# Tuning a nanobody against a bacterial blue copper domain

The target is a bacterial protein containing a blue (type 1) copper domain, and the sequence used here may be just one domain of it.

Target sequence: MLNRFRAVFVFLVFCGGSLIAAEHEVGQKNKGFTVESLKIKVGDVVSFPNYDTFYHNVYSLSPTKIFDLGSYSQGKTQKVKFEKPGKITVQCAIHPEMKMTIDVQ

Starting nanobody: EVQLVESGGGLVQAGGSLRLSCAASGFTVSDYLMGWYRQAPGKQRVVVASILSSGIPVYANSVKGRFTISRDNAKNTVYLQMNSLKPEDTAVYYCARFQRYSLSYSVSWGQGTQVTVSS

Modelled complex:
């Protein structure tokens, strides 16, 4: 009788890795990103909440993922889905010193 | 129908100047991230300059102080003023429109204009 061992193996297969895209946060505070470097998987989403009392922009000109989320005030957030592997530099156009890196694997 | 038409490329001596134009139709340039990219033979297409929808310009380090991106909203046209040109600026220059859609983006490219800088 081998049915009980098969049930255990089937359970382990069904407990395989996540099938749901993760969401990560990179905040904007004190004229900086709260994360300098972030590793994520293809299909993951990153949110960019503005915690400062003044406007921020979030953009990328990296060939892997190009975007401009516009400028937004305190308490607002914008999100980006990363669909291709590669390294992305994320910046603020209002505050040129603000930069961080997302590595999509 | 979205169209981007580049003009103003050509052959120029080192130290010279060129002004590229990107005439847009089918959309309003001030609503989008617009950019100039360039591609040298055998190399990947890289950003030269961008103008955010807010009007804020952003430059690659290699062109800061020499190139100026601007737009004329009445003519629906984006410009790249290129001064102090160097042989390493030789490339096909492309106008680009970037549109954010939900969590994704799309890119529209022009057909490109050749810039050749002779030493």
């Amino acid at each position: 009788m081998l049915n009980r061992f098969r049930a255990v193996f089937v359970f382990l297969v069904f407990c395989g890795g996540s099938l749901i895209a993760a969401e990560h946060e990179v905040g904007q505070k004190n004229k900086g990103f709260t994360v300098e470097s972030l590793k994520i998987k293809v299909g993951d989403v990153v949110s960019f909440p503005n915690y400062d009392t003044f406007y921020h922009n979030v953009y990328s000109l990296s060939p892997t993922k190009i975007f401009d989320l516009g400028s937004y005030s305190q308490g607002k957030t914008q999100k980006v889905k990363f669909e291709k592997p590669g390294k992305i530099t994320v910046q603020c156009a209002i505050h040129p010193e603000m930069k961080m890196t997302i590595d999509v694997q | 129908e979205v169209q981007l038409v580049e003009s103003g490329g050509g052959l120029v001596q080192a130290g010279g100047s060129l002004r590229l134009s990107c005439a847009a139709s089918g959309f309003t340039v001030s609503d989008y991230l617009m950019g100039w990219y360039r591609q040298a033979p055998g190399k990947q297409r890289v950003v030269v300059a961008s103008i955010l929808s807010s009007g804020i310009p952003v430059y690659a380090n290699s062109v800061k102080g020499r190139f100026t991106i601007s737009r004329d909203n009445a003519k629906n046209t984006v410009y790249l003023q290129m001064n102090s040109l160097k042989p390493e600026d030789t490339a096909v220059y492309y106008c680009a429109r970037f549109q954010r859609y939900s969590l994704s983006y799309s890119v529209s490219w022009g057909q490109g204009t050749q810039v050749t800088v002779s030493s």

The site spans strands and loops of the target. Its strands carry Val45, Tyr59, Ser60, Phe67 to Leu69 and Gln78 to Lys81, while its loops supply Leu61, Pro63, Lys65, Ile66, Glu83 and Ala93.

Every structure and binding verdict here is a prediction from a modeled interface, not a measurement. Each trial alters the baseline, meaning the best design so far. We begin with a 119-residue nanobody, numbered sequentially along its chain, that cannot be placed reliably on the target.

## R100V

Does the R100V variant hold on to the target more tightly? Seemingly not; its predicted grip loosens. This CDR3 substitution trades a long, positive side chain for a short, branched, nonpolar one. Neither version has a dependable pose, so contacts cannot explain the loss, and Arg100 stays.

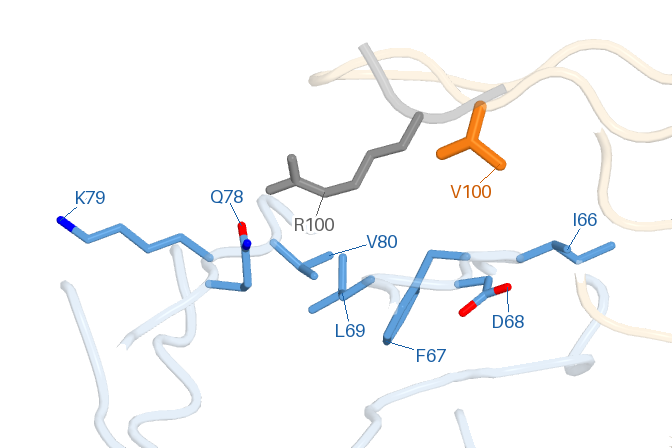
R100V, with the old side chain gray, the new one orange and target residues, including Asp68, Gln78 and Lys79, blue. The close-ups each come from a single predicted structure, whose polar contacts are dashed; a bond that most other predictions lack is treated as absent in the text.

## L52M

Does the L52M variant bind more tightly than the baseline? No, it is predicted to bind about as tightly. Methionine keeps this CDR2 position hydrophobic while adding flexibility, which may be why little changes, though the binder's placement remains uncertain. We keep Leu52.

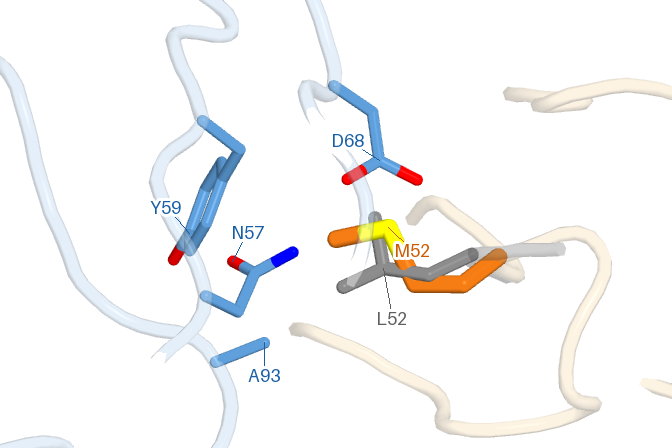
L52M beside target Asn57, Tyr59, Asp68 and Ala93.

## L52H

Is L52H, at the same position, an upgrade or a downgrade for binding? A predicted downgrade. Perhaps a polar ring suits this spot less well than leucine or methionine does, but there are no trustworthy contacts to confirm it. The baseline is unchanged.

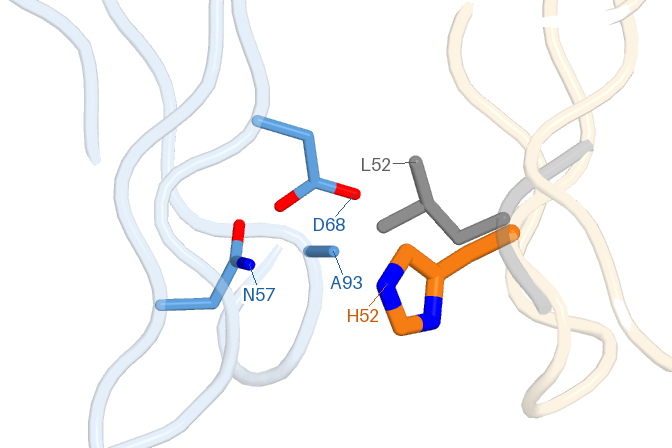
L52H near target Asn57, Asp68 and Ala93, with the old binder laid onto the new pose.

## F98H

Would F98H impair recognition of the target? No, recognition is predicted to improve. With phenylalanine at this CDR3 position the binder has no settled pose; with histidine it finds one, and His98 rests against target Ile66. The somewhat smaller ring may be easier to fit beside that branched side chain. F98H enters the baseline.

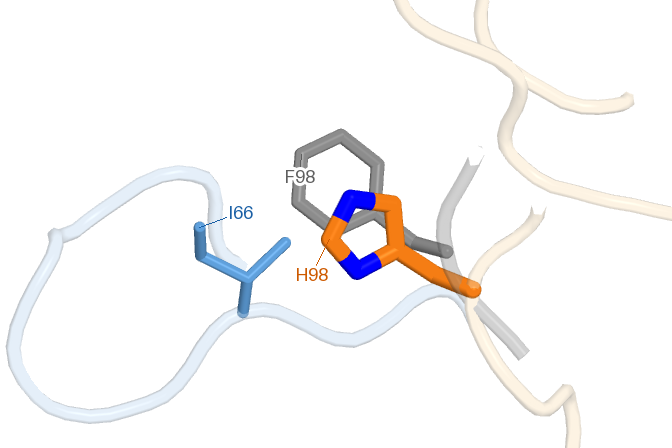
F98H next to target Ile66.

## V58I/L103G

Does V58I/L103G give a firmer hold? Seemingly not; the modeled hold weakens. In the baseline, Val58 of CDR2 contacts target Leu61, and Leu103 of CDR3 lies against target Lys79. The variant loses its reliable placement. Isoleucine adds bulk, while glycine removes a side chain and loosens the loop, so either could be responsible. Neither is kept.

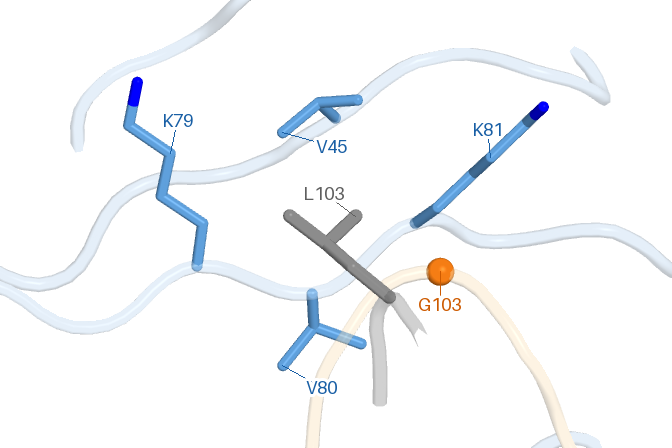
L103G with target Val45, Lys79, Val80 and Lys81.

## S102E

Does the S102E variant bind more tightly than the baseline does? No, computed binding is about the same. Ser102 in CDR3 only grazes target Lys79 and Val80, and glutamate merely brushes Lys79. Opposite charges can attract, but no salt bridge appears here. Ser102 remains.

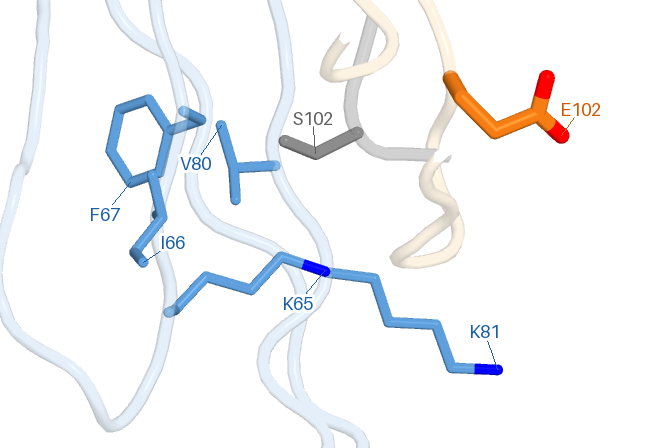
S102E near target Lys65, Ile66, Phe67, Val80 and Lys81.

## Y101D

Is Y101D a step up or down for binding? Neither; the prediction is a sideways move. Tyr101 in CDR3 touches target Gln78, and the much smaller, negative aspartate does too, suggesting that the aromatic ring contributes little. The baseline stays as it is.

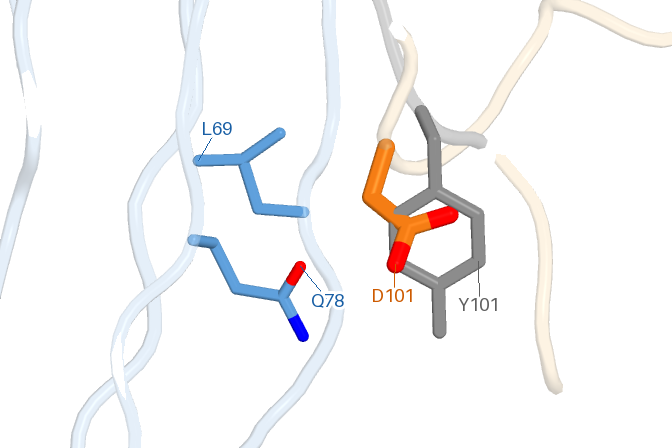
Y101D beside target Leu69 and Gln78.

## L33N

Suppose someone says L33N would impair recognition. True? True, and the predicted loss is large. Leu33 in CDR1 sits against target Leu61 and Asp68, whereas with asparagine the binder can no longer be placed with confidence. The side chains are similar in size, so the likely problem is a polar amide where the target's leucine favors a hydrocarbon neighbor. We keep Leu33.

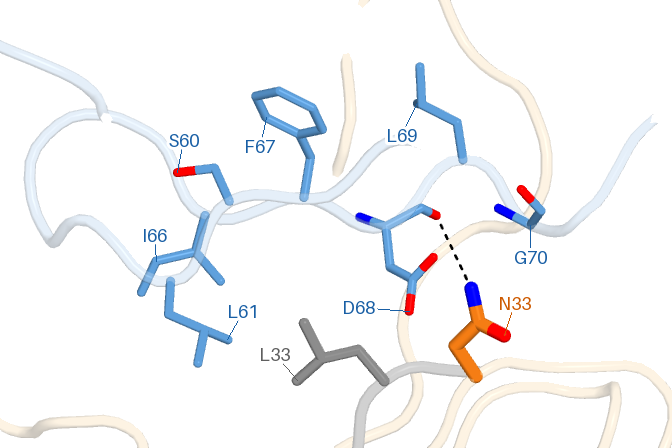
L33N among target residues including Leu61, Ile66 and Asp68.

## Y101D/Y105W

Does the Y101D/Y105W variant hold the target more tightly? Seemingly yes; its predicted grip strengthens. In CDR3, Tyr105 only skims target Lys65, but Trp105 lies against target Phe67, Asp68 and Leu69, a largely hydrophobic stretch suited to a broad indole ring. Binder position 101 gives up target Gln78, which now forms a hydrogen bond with binder Arg100. In CDR2, Ser50 gains contact with target Leu61, and Leu52 with target Asp68.

Because Y101D alone changes little, tryptophan probably drives the gain, although it may depend on having the aspartate alongside. Both substitutions go forward.

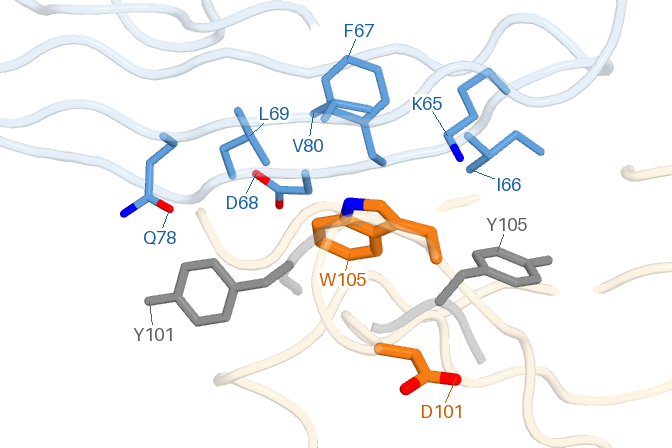
Y105W and Y101D with target residues including Phe67, Asp68, Leu69 and Gln78.

## L103E

Does the L103E variant bind more tightly than this new baseline? No, far less tightly, by prediction. Binder Leu103 nestles against target Val45 and Lys79, and its backbone hydrogen-bonds to that of target Lys81. With glutamate, no dependable pose remains. The nearby lysines might seem to invite an acid, but this spot apparently prefers nonpolar contact with valine and lysine's hydrocarbon stem. Leu103 stays.

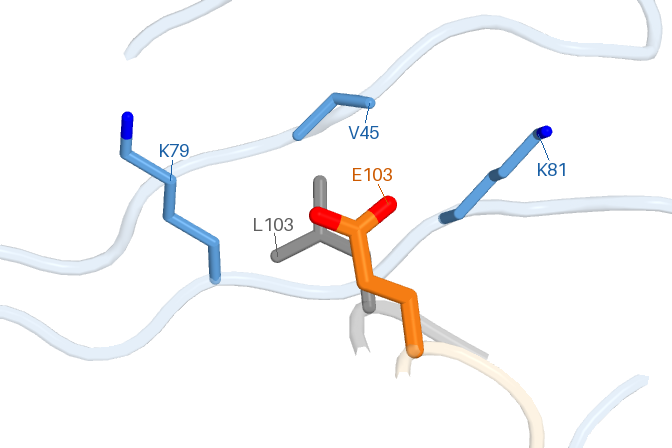
L103E beside target Val45, Lys79 and Lys81.

## Q99A

For binding, is Q99A an upgrade or a downgrade? A predicted upgrade. Neither glutamine nor alanine at this CDR3 position touches the target consistently, although binder Trp105 gains contact with target Val80 and loses it with Asp68. The shorter side chain may let the loop settle differently, but the contacts offer no direct explanation. Q99A joins the baseline.

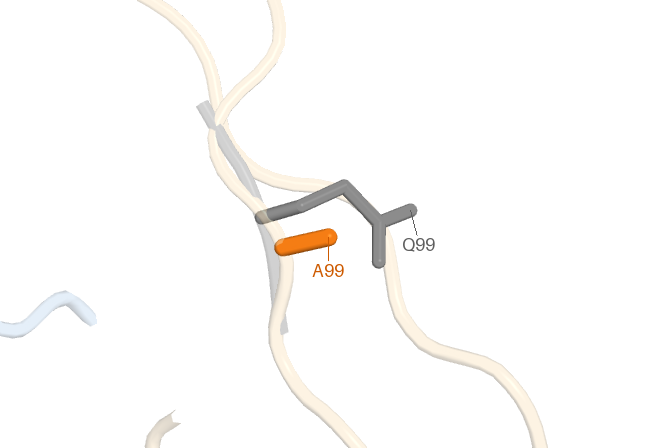
Q99A, with no target residue close enough to be drawn.

## H98I/L103Y

Is it true that H98I/L103Y would impair recognition? Yes, recognition is expected to suffer. Binder Ile98 still meets target Ile66. Binder Tyr103 keeps the backbone bond to target Lys81 and the contact with Lys79, but trades packing against Val45 and Lys81 for Val80.

Elsewhere, binder Leu33 leaves target Leu61 and Asp68, and binder Arg100 loses its hydrogen bond to the target's Lys79 backbone. New contacts from binder Tyr37, Val47 and Trp105 apparently fail to compensate. The effects of the substitutions cannot be separated, and both are dropped.

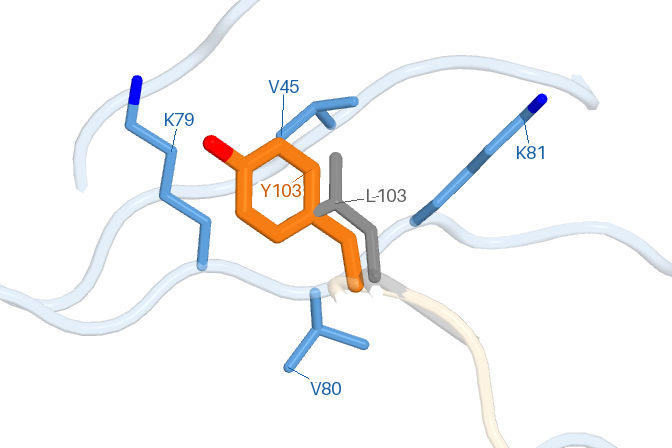
L103Y with target Val45, Lys79, Val80 and Lys81.

## H98A

Does H98A tighten the binder's hold? Seemingly yes, and by a large predicted margin. Ala98 still reaches target Ile66 with just a methyl group. Binder Leu33 now contacts that isoleucine too, while framework Tyr37 leans on target Leu61 and hydrogen-bonds to its backbone.

Across phenylalanine, histidine and alanine, the predictions improve as this side chain shrinks, plausibly because neighboring residues can then close in on the target. Ala98 replaces His98 in the baseline.

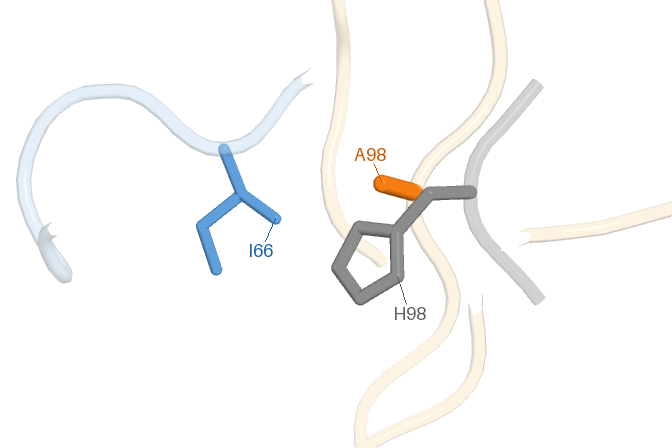
H98A next to target Ile66.

## L33M

Does the L33M variant bind more tightly than the baseline? No, its modeled binding is similar. Binder Leu33 touches target Leu61, Ile66 and Asp68; methionine exchanges Leu61 for Phe67 and keeps the rest. Binder Ser50 also parts from target Leu61. A hydrophobic chain of comparable size seems an adequate stand-in, but Leu33 is retained.

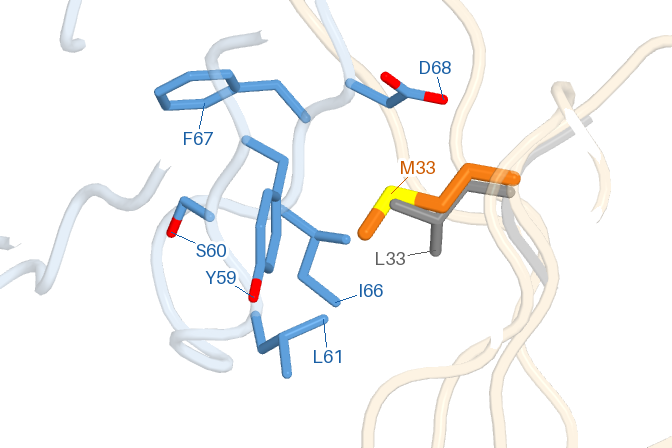
L33M among target residues including Leu61, Ile66, Phe67 and Asp68.

## L103Y/V107K

Is L103Y/V107K an upgrade or a downgrade? A steep downgrade in predicted binding. In CDR3, Tyr103 loses leucine's contacts with target Val45 and Lys79 and the backbone bond to Lys81, while Lys107 loses valine's contact with target Ile66.

The pose shifts. Binder Ala99 makes backbone hydrogen bonds to target Ile66 and Asp68, and binder Ala98 reaches Phe67 on the target, but binder Leu33, Leu52 and Val58 all give up some packing. A charge beside the target's isoleucine is a plausible liability, though neither substitution is tested alone. We keep neither.

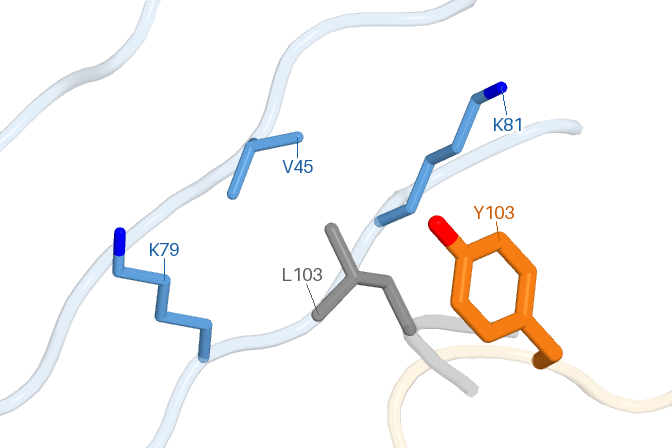
L103Y near target Val45, Lys79 and Lys81.

## L52D

Would L52D harm recognition of the target? Yes, the prediction is that it would. Binder Leu52 lies against target Tyr59 and Asp68. Aspartate gives up that packing and puts a negative charge close to Asp68, where repulsion is likely. Binder Leu33 also loses its contacts, and new ones from binder Trp105 to target Lys65 and framework Trp109 to target Pro63 do not appear to repay the cost. Leu52 stays.

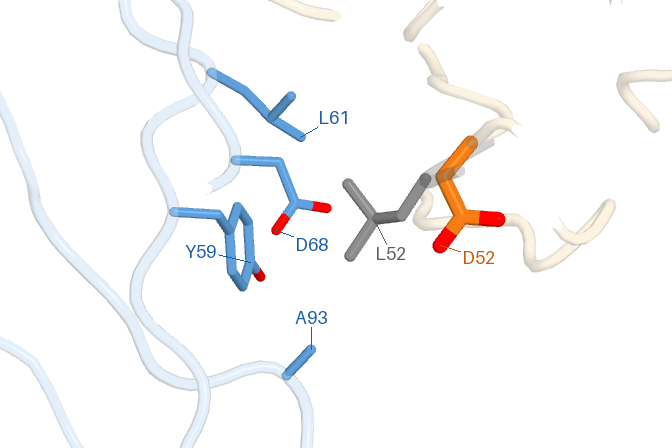
L52D beside target Tyr59, Leu61, Asp68 and Ala93.

## L33R

Does the L33R variant grip the target more firmly? Seemingly not; its computed grip slackens. Binder Arg33 touches target Asp68 without an evident salt bridge and abandons target Leu61 and Ile66. Binder Leu52 and Val58 lose target Asp68 and Tyr59, respectively, though binder Trp109 gains target Pro63. As with asparagine, the loss of nonpolar contact is the probable cause. Leu33 remains.

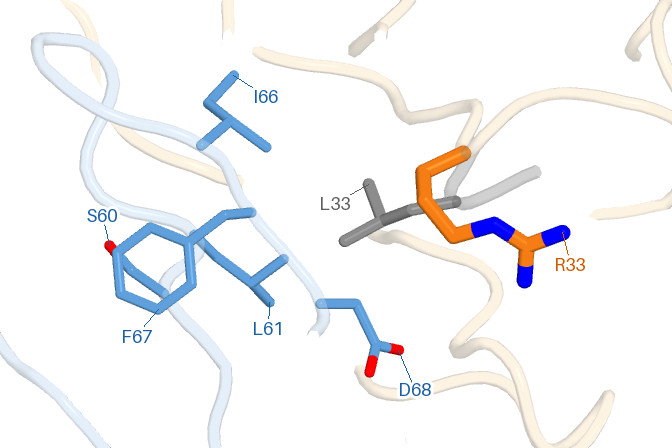
L33R with target residues including Leu61, Ile66 and Asp68.

## W105G

Does the W105G variant bind more tightly than the baseline? No, it is predicted to bind less tightly. Binder Trp105 covers target Phe67, Asp68 and Leu69, whereas glycine makes only glancing contact with target Lys65 and Glu83. Binder Arg100 loses its hydrogen bond to target Gln78, and binder Val58 and Leu103 leave target Tyr59 and Val45, respectively, although binder Trp109 picks up target Pro63. The indole may both supply surface and brace the loop. We keep Trp105.

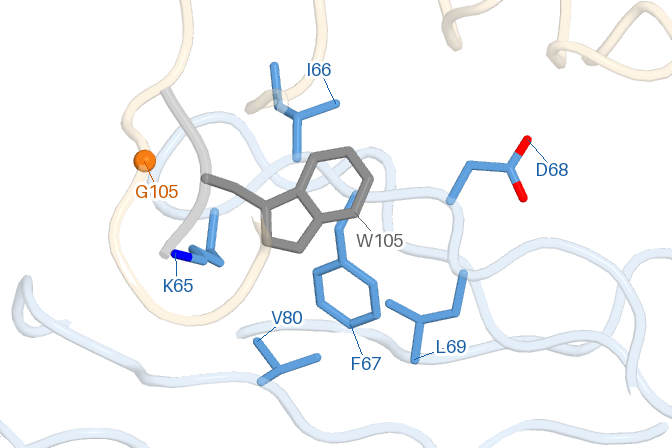
W105G near target residues including Lys65, Phe67, Asp68 and Leu69.

## F98A/Q99A/Y101D/Y105W

The best design overall carries F98A/Q99A/Y101D/Y105W, all in CDR3. It is predicted to bind far better than the starting nanobody, and its interface is modeled with confidence.

Final sequence: EVQLVESGGGLVQAGGSLRLSCAASGFTVSDYLMGWYRQAPGKQRVVVASILSSGIPVYANSVKGRFTISRDNAKNTVYLQMNSLKPEDTAVYYCARAARDSLSWSVSWGQGTQVTVSS

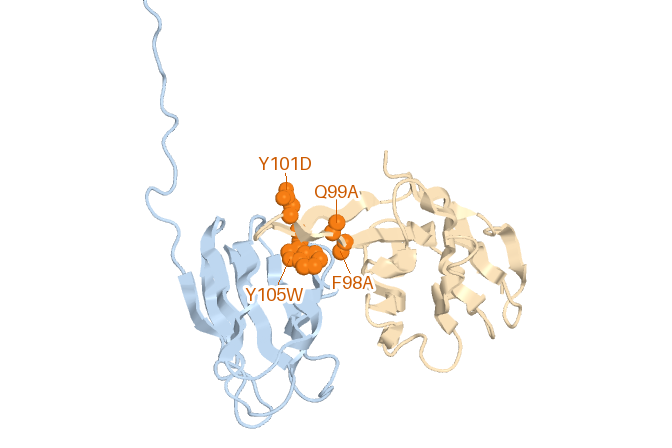
The whole final complex, with the target pale blue, the binder pale orange and the side chains that differ from the start as orange spheres.

## What does this target want from a binder?

The predictions favor hydrophobic cover over target Leu61 and Ile66. Binder Leu33 and Tyr37 reach both, with binder Val47, Ser50 and Val58 around the leucine and Ala98, Val107 and Trp109 around the isoleucine. On the binder, they favor leucine or methionine at 33, small alanines at 98 and 99, and a nonpolar side chain at 52. They also favor leucine at 103 against target Val45 and Lys79, and tryptophan at 105 across target Phe67 to Leu69. Binder positions 101 and 102 appear to tolerate acids.

Hydrogen bonds complete the modeled interface, running from binder to target: Tyr37 to the Leu61 backbone, Ser53 to Asp68, Arg100 to Gln78 and the Lys79 backbone, Leu103 to Lys81 through their backbones, and Ser104 to Glu83.

In the binder, the predictions argue against a bulky ring at 98, polar or charged replacements for the leucines at 33, 52 and 103, and removal of the side chain at 105. Even beside an opposite charge on the target, they favor keeping a well-seated leucine over introducing a charged residue.